Biochemist: What stands out on this patch of acylphosphatase, a small bacterial enzyme that hydrolyses acyl phosphates, is a phenylalanine exposed in a loop. Our binder is a 79-residue minibinder. Here are the two chains.

Target sequence: MAADRAATHLILHGRVQGVFYRDWTVETARGLGLTGWVRNLPNGTVEAQLEGDEGAVAQMIEEMRDGPPRASVDRIERRDTEPQGFDSFARR

Starting binder sequence: SAARERAQRRIDRLLRRMGIEPGSPEQDEAFVLLDAAIESLADQERIVDRLERLPSLNERRSTPAEAVRDLARALRALQ

In silico complex, binder last:
């Protein structure tokens, strides 16, 4: 239980920029008690780092498959990482 | 969230009033501009309030491209 912190790096593909995805991500991740960050990449994708309870990370990823109403997520690249110890969740 | 969905519907209505149709390339361009300017739900509500009060954005523009340019100009002025 105490060792169940998860850290995951994501790249999201699809119609994920210009649809308020980052703002939605910050709001949703904070609601799940997660820390980390989200940003737009120049190639049109969204990049995120999620850290926190393993169950909350899993739930967040499922929420991100839907995203905000105008988003269309085609694929999520996921790579588990070592936790970096962020104290908040914010846009970069 | 219901508040976010309400704010989004206001944006949709504003864009249609300006002559930007759903599904158009100009809608995509407008959302890119808005997404860059809006960092939170509070920002979204504040910016939409300000845009709805601008006379130049309360009427259909001559072309959808003109509407996007007018939106960009208005967003810049609100900075």
């Amino acid at each position: 239980m105490a060792a169940d912190r998860a850290a995951t790096h994501l790249i999201l593909h699809g119609r994920v920029q210009g649809v308020f995805y980052r703002d939605w991500t910050v709001e949703t991740a904070r609601g799940l008690g997660l820390t980390g960050w989200v940003r737009n990449l120049p190639n049109g994708t969204v990049e995120a780092q999620l850290e926190g309870d393993e169950g909350a990370v899993a739930q967040m990823i499922e929420e991100m498959r839907d995203g905000p109403p105008r988003a269309s997520v085609d694929r999520i690249e996921r790579r588990d990482t070592e936790p970096q110890g962020f104290d908040s969740f914010a846009r970069r | 969230s219901a508040a976010r969905e309400r704010a989004q519907r206001r944006i949709d209505r504003l864009l249609r009033r300006m002559g930007i149709e759903p599904g158009s390339p100009e809608q995509d361009e407008a959302f890119v501009l808005l997404d860059a300017a809006i960092e939170s739900l509070a920002d979204q509500e504040r910016i939409v309030d300000r845009l709805e009060r601008l006379p130049s954005l309360n009427e259909r523009r001559s072309t959808p491209a003109e509407a996007v340019r007018d939106l960009a100009r208005a967003l810049r002025a609100l900075q």

Biochemist: What surrounds that phenylalanine, and how does the binder meet it?

Structural biologist: It is the target's F20. Beside it lie G18 and V19, then a helix carrying R22, D23, W24 and E27. P69 and R70 sit in another loop, with R15 and R91 on strands. In the starting design, binder residues I11, F31, L34, D35 and I38 all pack on F20. Around them, R4 forms salt bridges with D23 and E27, D28 with R15, and D35 with R22. Structures and binding verdicts alike are computed here; no experiment stands behind them.

Biochemist: Take helix 2 first. What if L34V trims one side chain on F20 while D35I replaces the acid beside R22?

Structural biologist: The variant is predicted to be deleterious. L34 packs on F20; D35 also touches F20 and G18, bonds to G18's backbone and pairs with R22. The new side chains have no reliable modelled position. Losing D35's negative charge near R22 probably hurts, though L34V may contribute. The baseline stays.

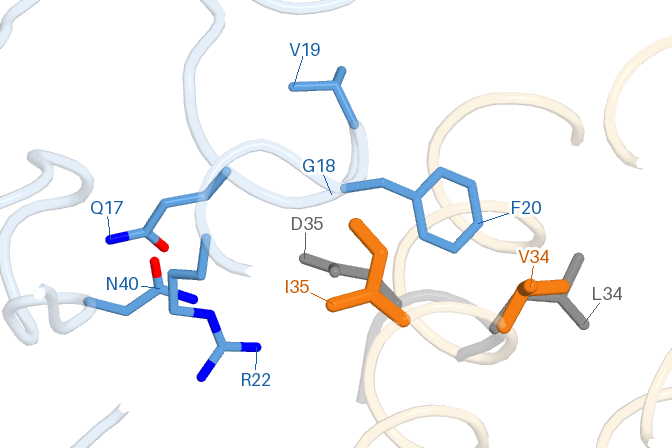
The binder changes L34V and D35I, old side chains gray and new ones orange, laid onto the earlier design's pose near target residues G18, F20 and R22 in blue. Each close-up shows one of several predicted models, with close polar atoms joined by dashes; only those that persist from model to model count as bonds in the text.

Biochemist: Next, R4H on helix 1, facing D23 and E27, with F31Q on helix 2, facing F20 and R70?

Structural biologist: Binding is predicted to weaken. R4 gives up a firmly charged side chain between two acids, and F31 gives up an aromatic ring for a polar amide. Either loss could matter, but the variant's contacts can't be read with confidence. The baseline is unchanged.

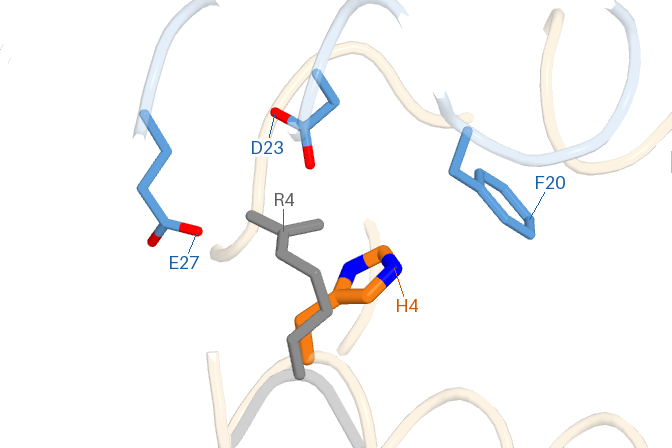
The binder change R4H laid onto the earlier design's pose, with target residues F20, D23 and E27.

Biochemist: Then keep the positive charge with R4K, and pair it with E39S, near R91?

Structural biologist: This too is predicted to be harmful, so the baseline holds. Lysine could in principle still answer D23 and E27, so lost charge at position 4 is not the explanation. E39S does remove an acid that packs on R91, a possible cost, but the modelled pose is too uncertain to settle it.

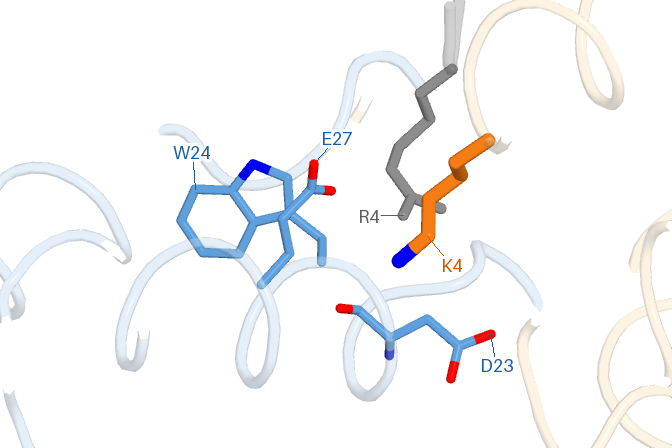
The binder change R4K beside target residues D23, W24 and E27.

Biochemist: L34V again, now with S40Y, in the loop after helix 2?

Structural biologist: The modelled interface deteriorates, and the baseline remains. Valine is smaller than leucine and may cover F20 less well. S40 has only a marginal contact with D23, and where its tyrosine replacement goes is unclear, so the blame can't be divided.

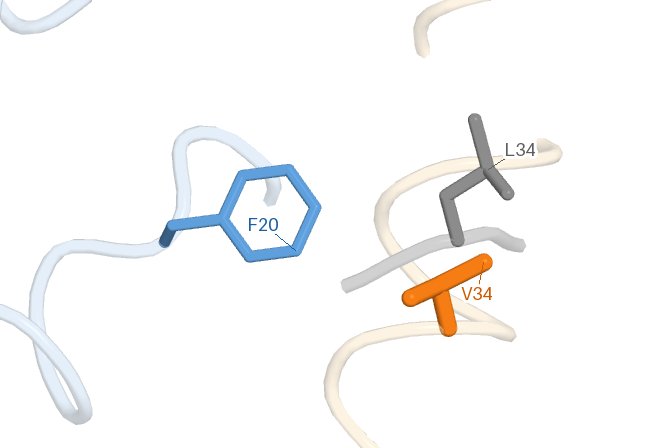
The binder change L34V beside target residue F20.

Biochemist: What about Q27N, at the edge near R70, together with E39K?

Structural biologist: The pair is predicted to be damaging and is not kept. Q27 only grazes R70, whereas E39 packs on R91. Lysine there would bring like charge towards the arginine, a plausible penalty, although no dependable pose confirms it.

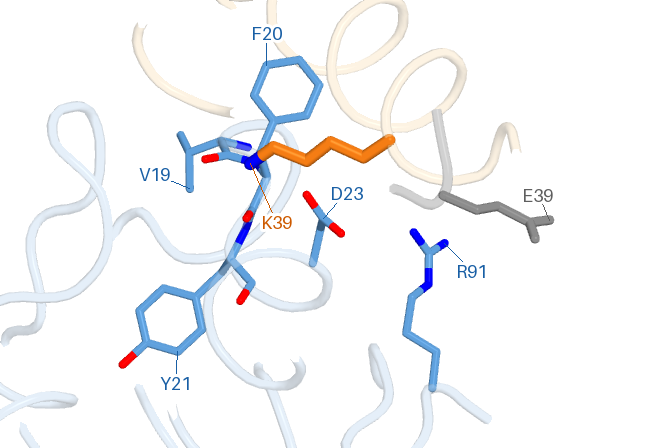
The binder change E39K laid onto the earlier design's pose, with target residues F20, D23 and R91.

Biochemist: Back to helix 2: L34M with D35L?

Structural biologist: Predicted to be deleterious, so the baseline stands. Methionine keeps position 34 greasy, but D35L again removes the negative charge that pairs with R22. That is the likelier problem, though the two changes are not separated and the new contacts are unresolved.

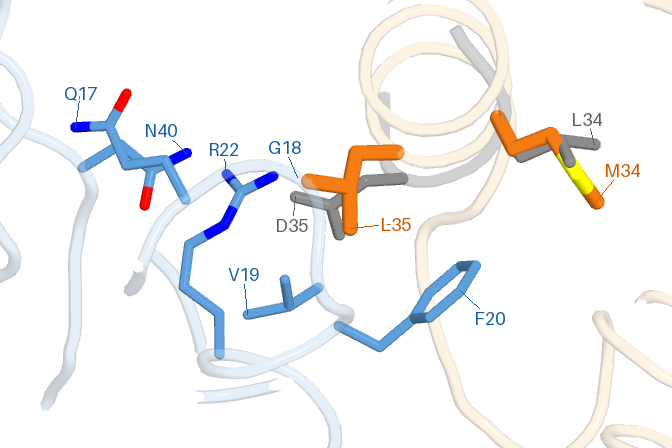
The binder changes L34M and D35L laid onto the earlier design's pose, with target residues G18, F20 and R22.

Biochemist: Now R4F, which swaps the salt-bridging arginine for an aromatic, plus Q44L on helix 3, where glutamine has no steady contact?

Structural biologist: This variant is predicted to be strongly beneficial and becomes the baseline. F4 gives up the salt bridges but packs on F20, D23, W24 and E27, while L44 now packs on F20. Q8 also reaches P69, and L41 reaches E27. On the debit side, D35 loses its bond to G18's backbone and sits near the like-charged D23. Added nonpolar contact around F20 and W24 probably outweighs the lost charge pairing, but the two changes share the credit.

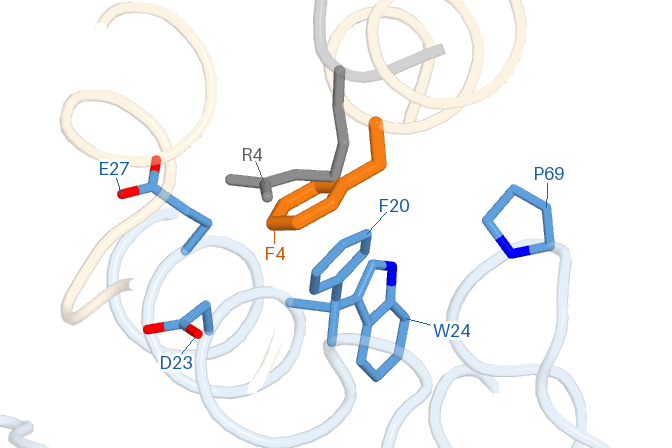
The binder change R4F beside target residues F20, D23, W24, E27 and P69.

Biochemist: On that new baseline, Q8Y puts a ring near P69 and R70, and E39D shortens the acid near R91. What happens?

Structural biologist: Binding is predicted to weaken, so neither change is carried forward. Y8 packs on F20, P69 and R70, and its side chain bonds to V19's backbone; D39 forms a salt bridge with R91. Yet L41 loses its packing on E27. That one loss hardly accounts for the result, given the contacts gained.

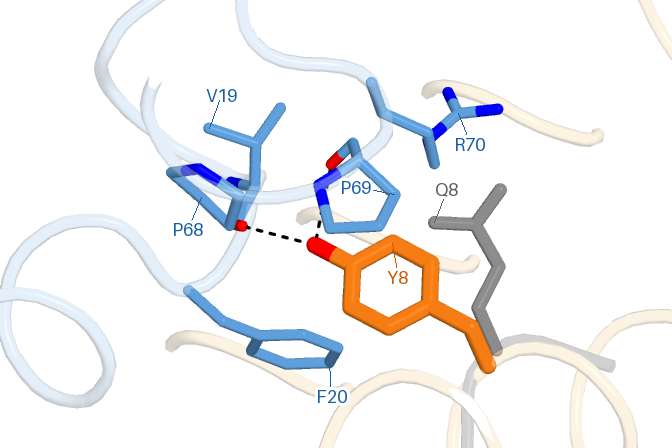
The binder change Q8Y beside target residues V19, F20, P69 and R70.

Biochemist: E39D again, this time with E59P, in a loop away from the target?

Structural biologist: It is predicted to be highly damaging, and the baseline stays. D39 barely meets D23 and R91, much as E39 did, and position 59 has no steady contact before or after. Meanwhile F4 loses D23 and E27, and Q8 loses P69. Why these changes disturb helix 1 is not evident from the contacts.

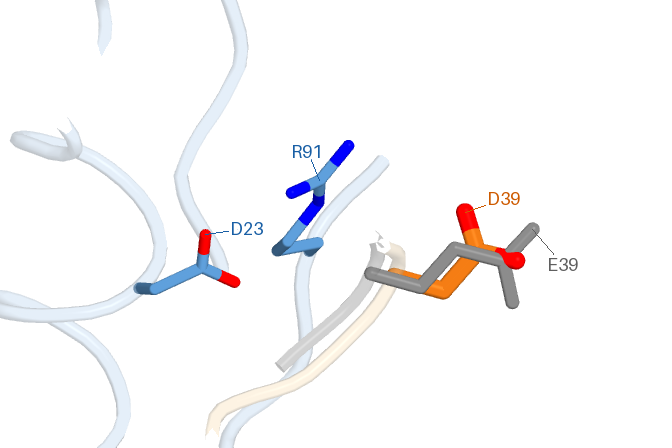
The binder change E39D beside target residues D23 and R91.

Biochemist: And two methionines, D35M and I38M?

Structural biologist: The modelled interface deteriorates sharply; the baseline holds. D35 packs on G18 and F20, bonds to F20's backbone and pairs with R22. I38 packs on F20 and D23, and its own backbone bonds to R91. Methionine cannot replace D35's charge, which may explain part of the drop. The rest is open, since no pose is trustworthy.

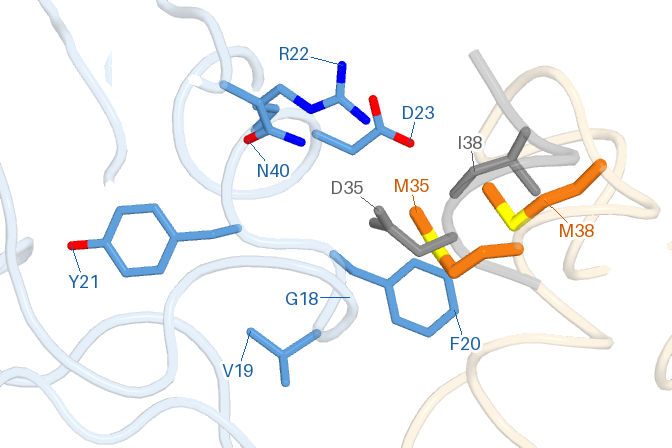
The binder changes D35M and I38M beside target residues F20, R22 and D23.

Biochemist: Gentler swaps, then: I11M on helix 1 and I38L in the loop?

Structural biologist: Even so, the variant is predicted to be severely harmful and is dropped. M11 loses I11's steady packing on F20. L38 keeps F20 and the backbone bond to R91 but loses D23. F4 also leaves D23, Q8 leaves P69, and S40's backbone bond to D23 disappears. Side-chain shape may matter around F20, but which change starts the losses is unknown.

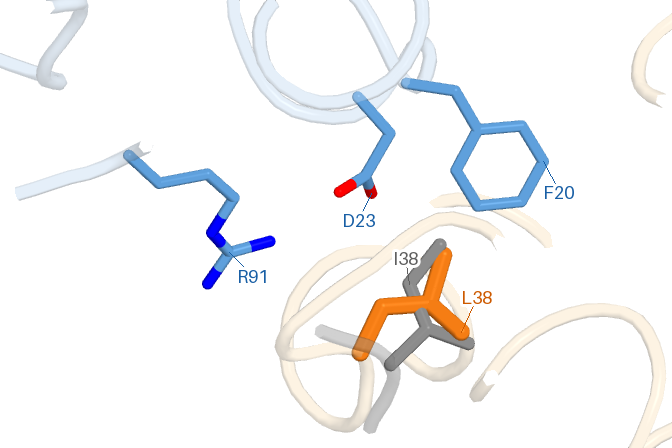
The binder change I38L beside target residues F20, D23 and R91.

Biochemist: F31S, facing F20 and R70, with V32I beside G18?

Structural biologist: Much weaker binding is predicted, so the baseline remains. Serine is small and polar where F31 offers a broad aromatic surface to F20, a likely cost. V32 barely meets G18, and the effect of its enlargement can't be read from an uncertain pose.

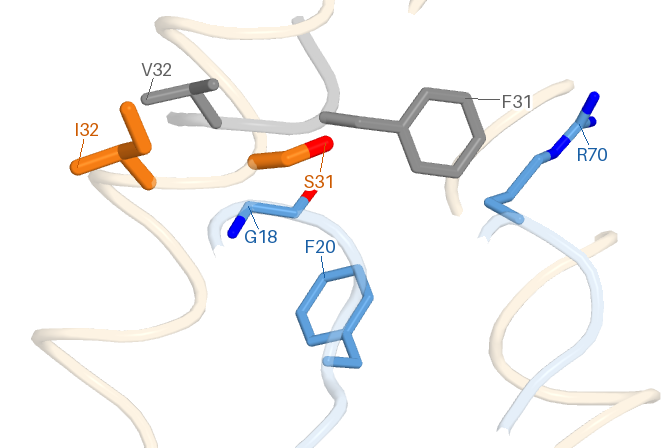
The binder changes F31S and V32I beside target residues G18, F20 and R70.

Biochemist: F4Y, adding a hydroxyl to the ring, and L41F near E27?

Structural biologist: Predicted to be strongly deleterious; F4 and L41 stay. Y4 bonds to W24's backbone and packs on W24 and P69, but loses F20, D23 and E27. F41 still packs on E27. The added polarity may suit this greasy spot poorly, though L41F could also play a part.

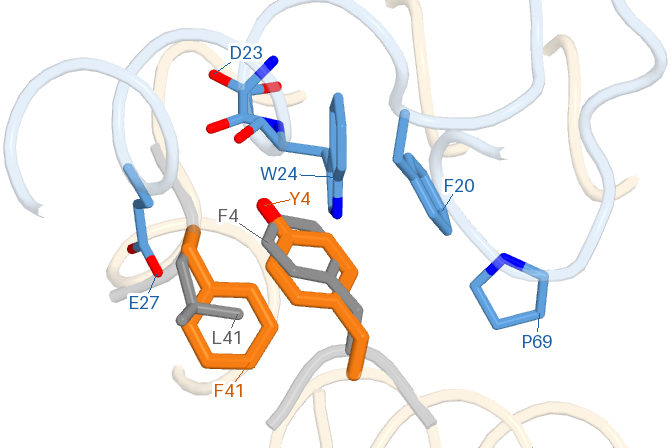
The binder changes F4Y and L41F beside target residues F20, D23, W24 and E27.

Biochemist: Two helix 1 changes next to P69: E5H and Q8N?

Structural biologist: The modelled interface improves, and this variant becomes the baseline. H5 packs on P69, which E5 only grazed. N8 keeps P69 but gives up R70. An aromatic side chain against proline is a reasonable source of the gain, but Q8N is not tested separately.

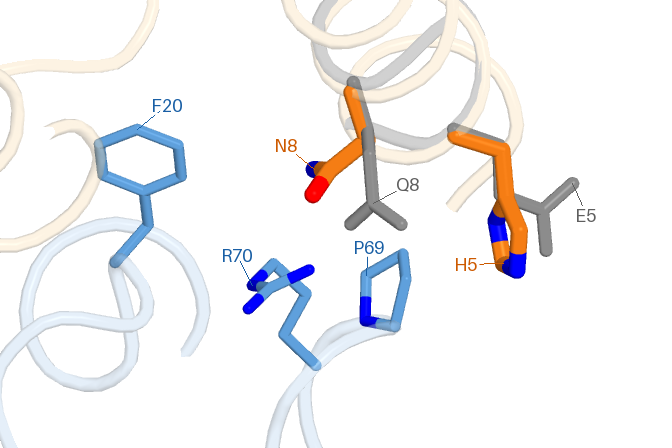
The binder changes E5H and Q8N beside target residues F20, P69 and R70.

Biochemist: From there, I38S and E39D together?

Structural biologist: The pair is predicted to be harmful, leaving the baseline as it was. S38 gains a bond to D23 and keeps its backbone bond to R91, while D39 forms a salt bridge with R91. What goes missing is I38's packing on F20. A small polar side chain probably covers that ring poorly, and the new polar contacts don't appear to compensate.

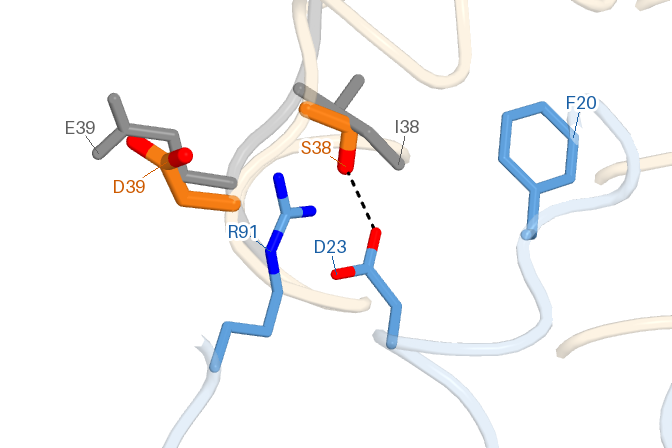
The binder changes I38S and E39D beside target residues F20, D23 and R91.

Biochemist: Position 8 once more: N8Y, with L41P on helix 3?

Structural biologist: Binding is predicted to weaken greatly, so both are left out. Y8 packs on F20, P68, P69 and R70, and its side chain bonds to V19's backbone. S1 gains a bond to E27. P41 trades E27 for D23 and V26. By contacts alone the variant looks richer, so they don't explain the fall.

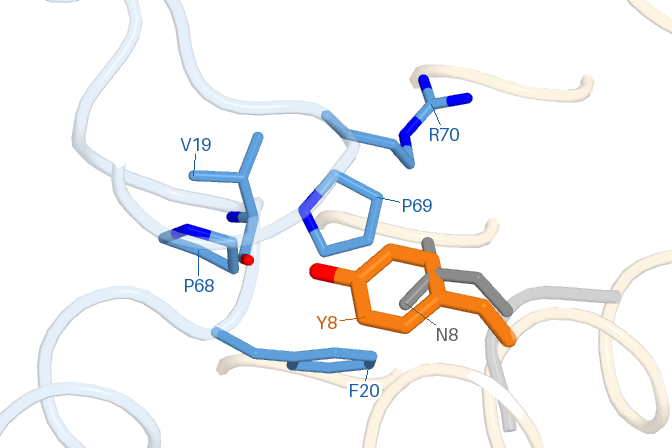
The binder change N8Y beside target residues V19, F20, P68, P69 and R70.

Biochemist: N8Y with E45R instead, the latter on helix 3 and off the target?

Structural biologist: Again predicted to be severely damaging; the baseline is kept. Y8 packs on P69 and R70, and S1 bonds to E27, but H5 loses P69 and L41 loses E27. R45 makes no steady contact. The bulkier tyrosine may crowd H5 off the proline, though E45R remains a confounder.

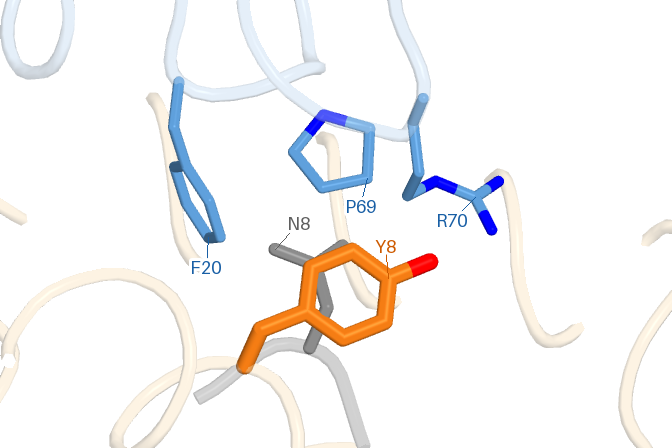
The binder change N8Y beside target residues F20, P69 and R70.

Biochemist: And N8Y with E39D?

Structural biologist: The outcome is predicted to be strongly deleterious, with no change to the baseline. Y8's side chain bonds to the backbones of V19 and P69 and packs on F20, P69 and R70; D39 pairs with R91, and S1 bonds to E27. Only L41's packing on E27 is lost. The contact picture doesn't account for so large a penalty.

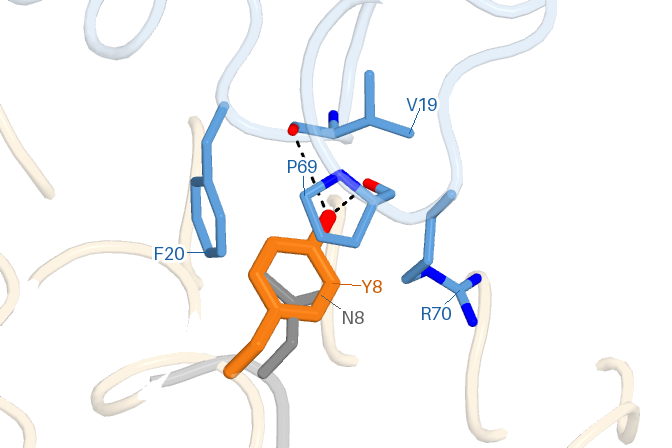
The binder change N8Y beside target residues V19, F20, P69 and R70.

Biochemist: Lastly, S40A with L41M, where the loop meets helix 3?

Structural biologist: This is predicted to be very harmful, and the baseline survives. S40 bonds to D23 through its backbone, which alanine also has, so the missing hydroxyl is no obvious culprit. L41 packs on E27. With no credible pose for the variant, the cause stays open.

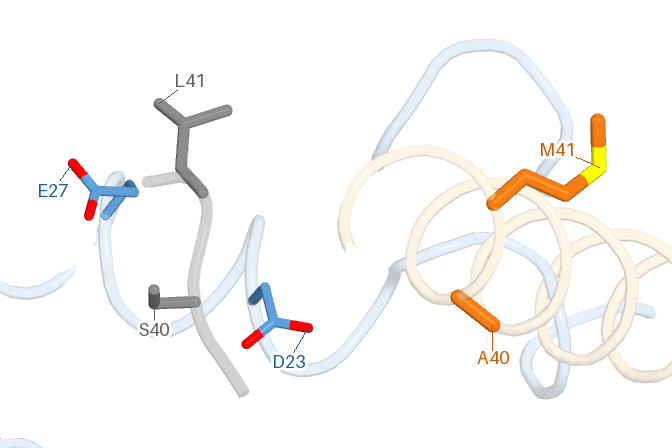
The binder changes S40A and L41M laid onto the earlier design's pose, with target residues D23 and E27.

Biochemist: So which design finishes as the best?

Structural biologist: The one carrying R4F, Q44L, E5H and Q8N, with a predicted interface far better than the start's.

Final binder sequence: SAAFHRANRRIDRLLRRMGIEPGSPEQDEAFVLLDAAIESLADLERIVDRLERLPSLNERRSTPAEAVRDLARALRALQ

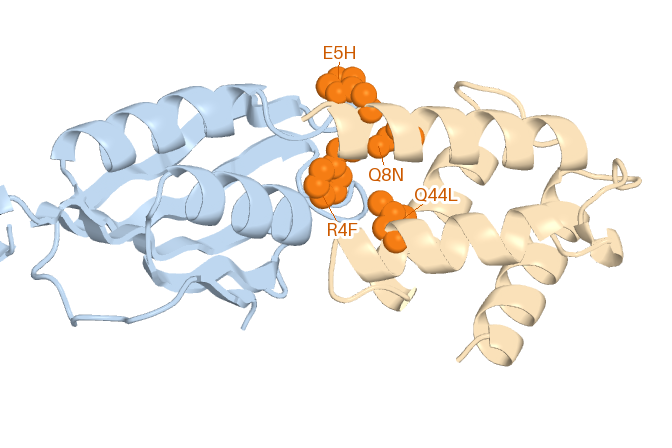
The whole final complex, target pale blue and binder pale orange, with the side chains that differ from the start as orange spheres.

Biochemist: What does this target want from a binder?

Structural biologist: The predictions favor a nonpolar surface closed around F20: F4, I11, F31, L34, I38 and L44. Position 4 favors phenylalanine over arginine, lysine, histidine or tyrosine, though every comparison includes a second change. At I11, L34 and I38, even other greasy side chains accompany losses, so hydrophobicity alone is not enough. F31 should stay aromatic; its polar replacements both fare badly.

Around that core, keep acids facing the arginines: D35 towards R22, and D28 towards R15 and R70. Isoleucine, leucine and methionine all fail at 35, always with a partner change; D28 is never varied. Near P69, H5 with N8 is favored, while tyrosine at 8 loses in every pairing despite its added contacts. Avoid disturbing L41, which packs on E27, and be wary at E39, where serine, lysine and aspartate bring no gain in any combination. Above all, don't judge a variant by how many contacts it adds: several here gain polar bonds and are still predicted to bind less well.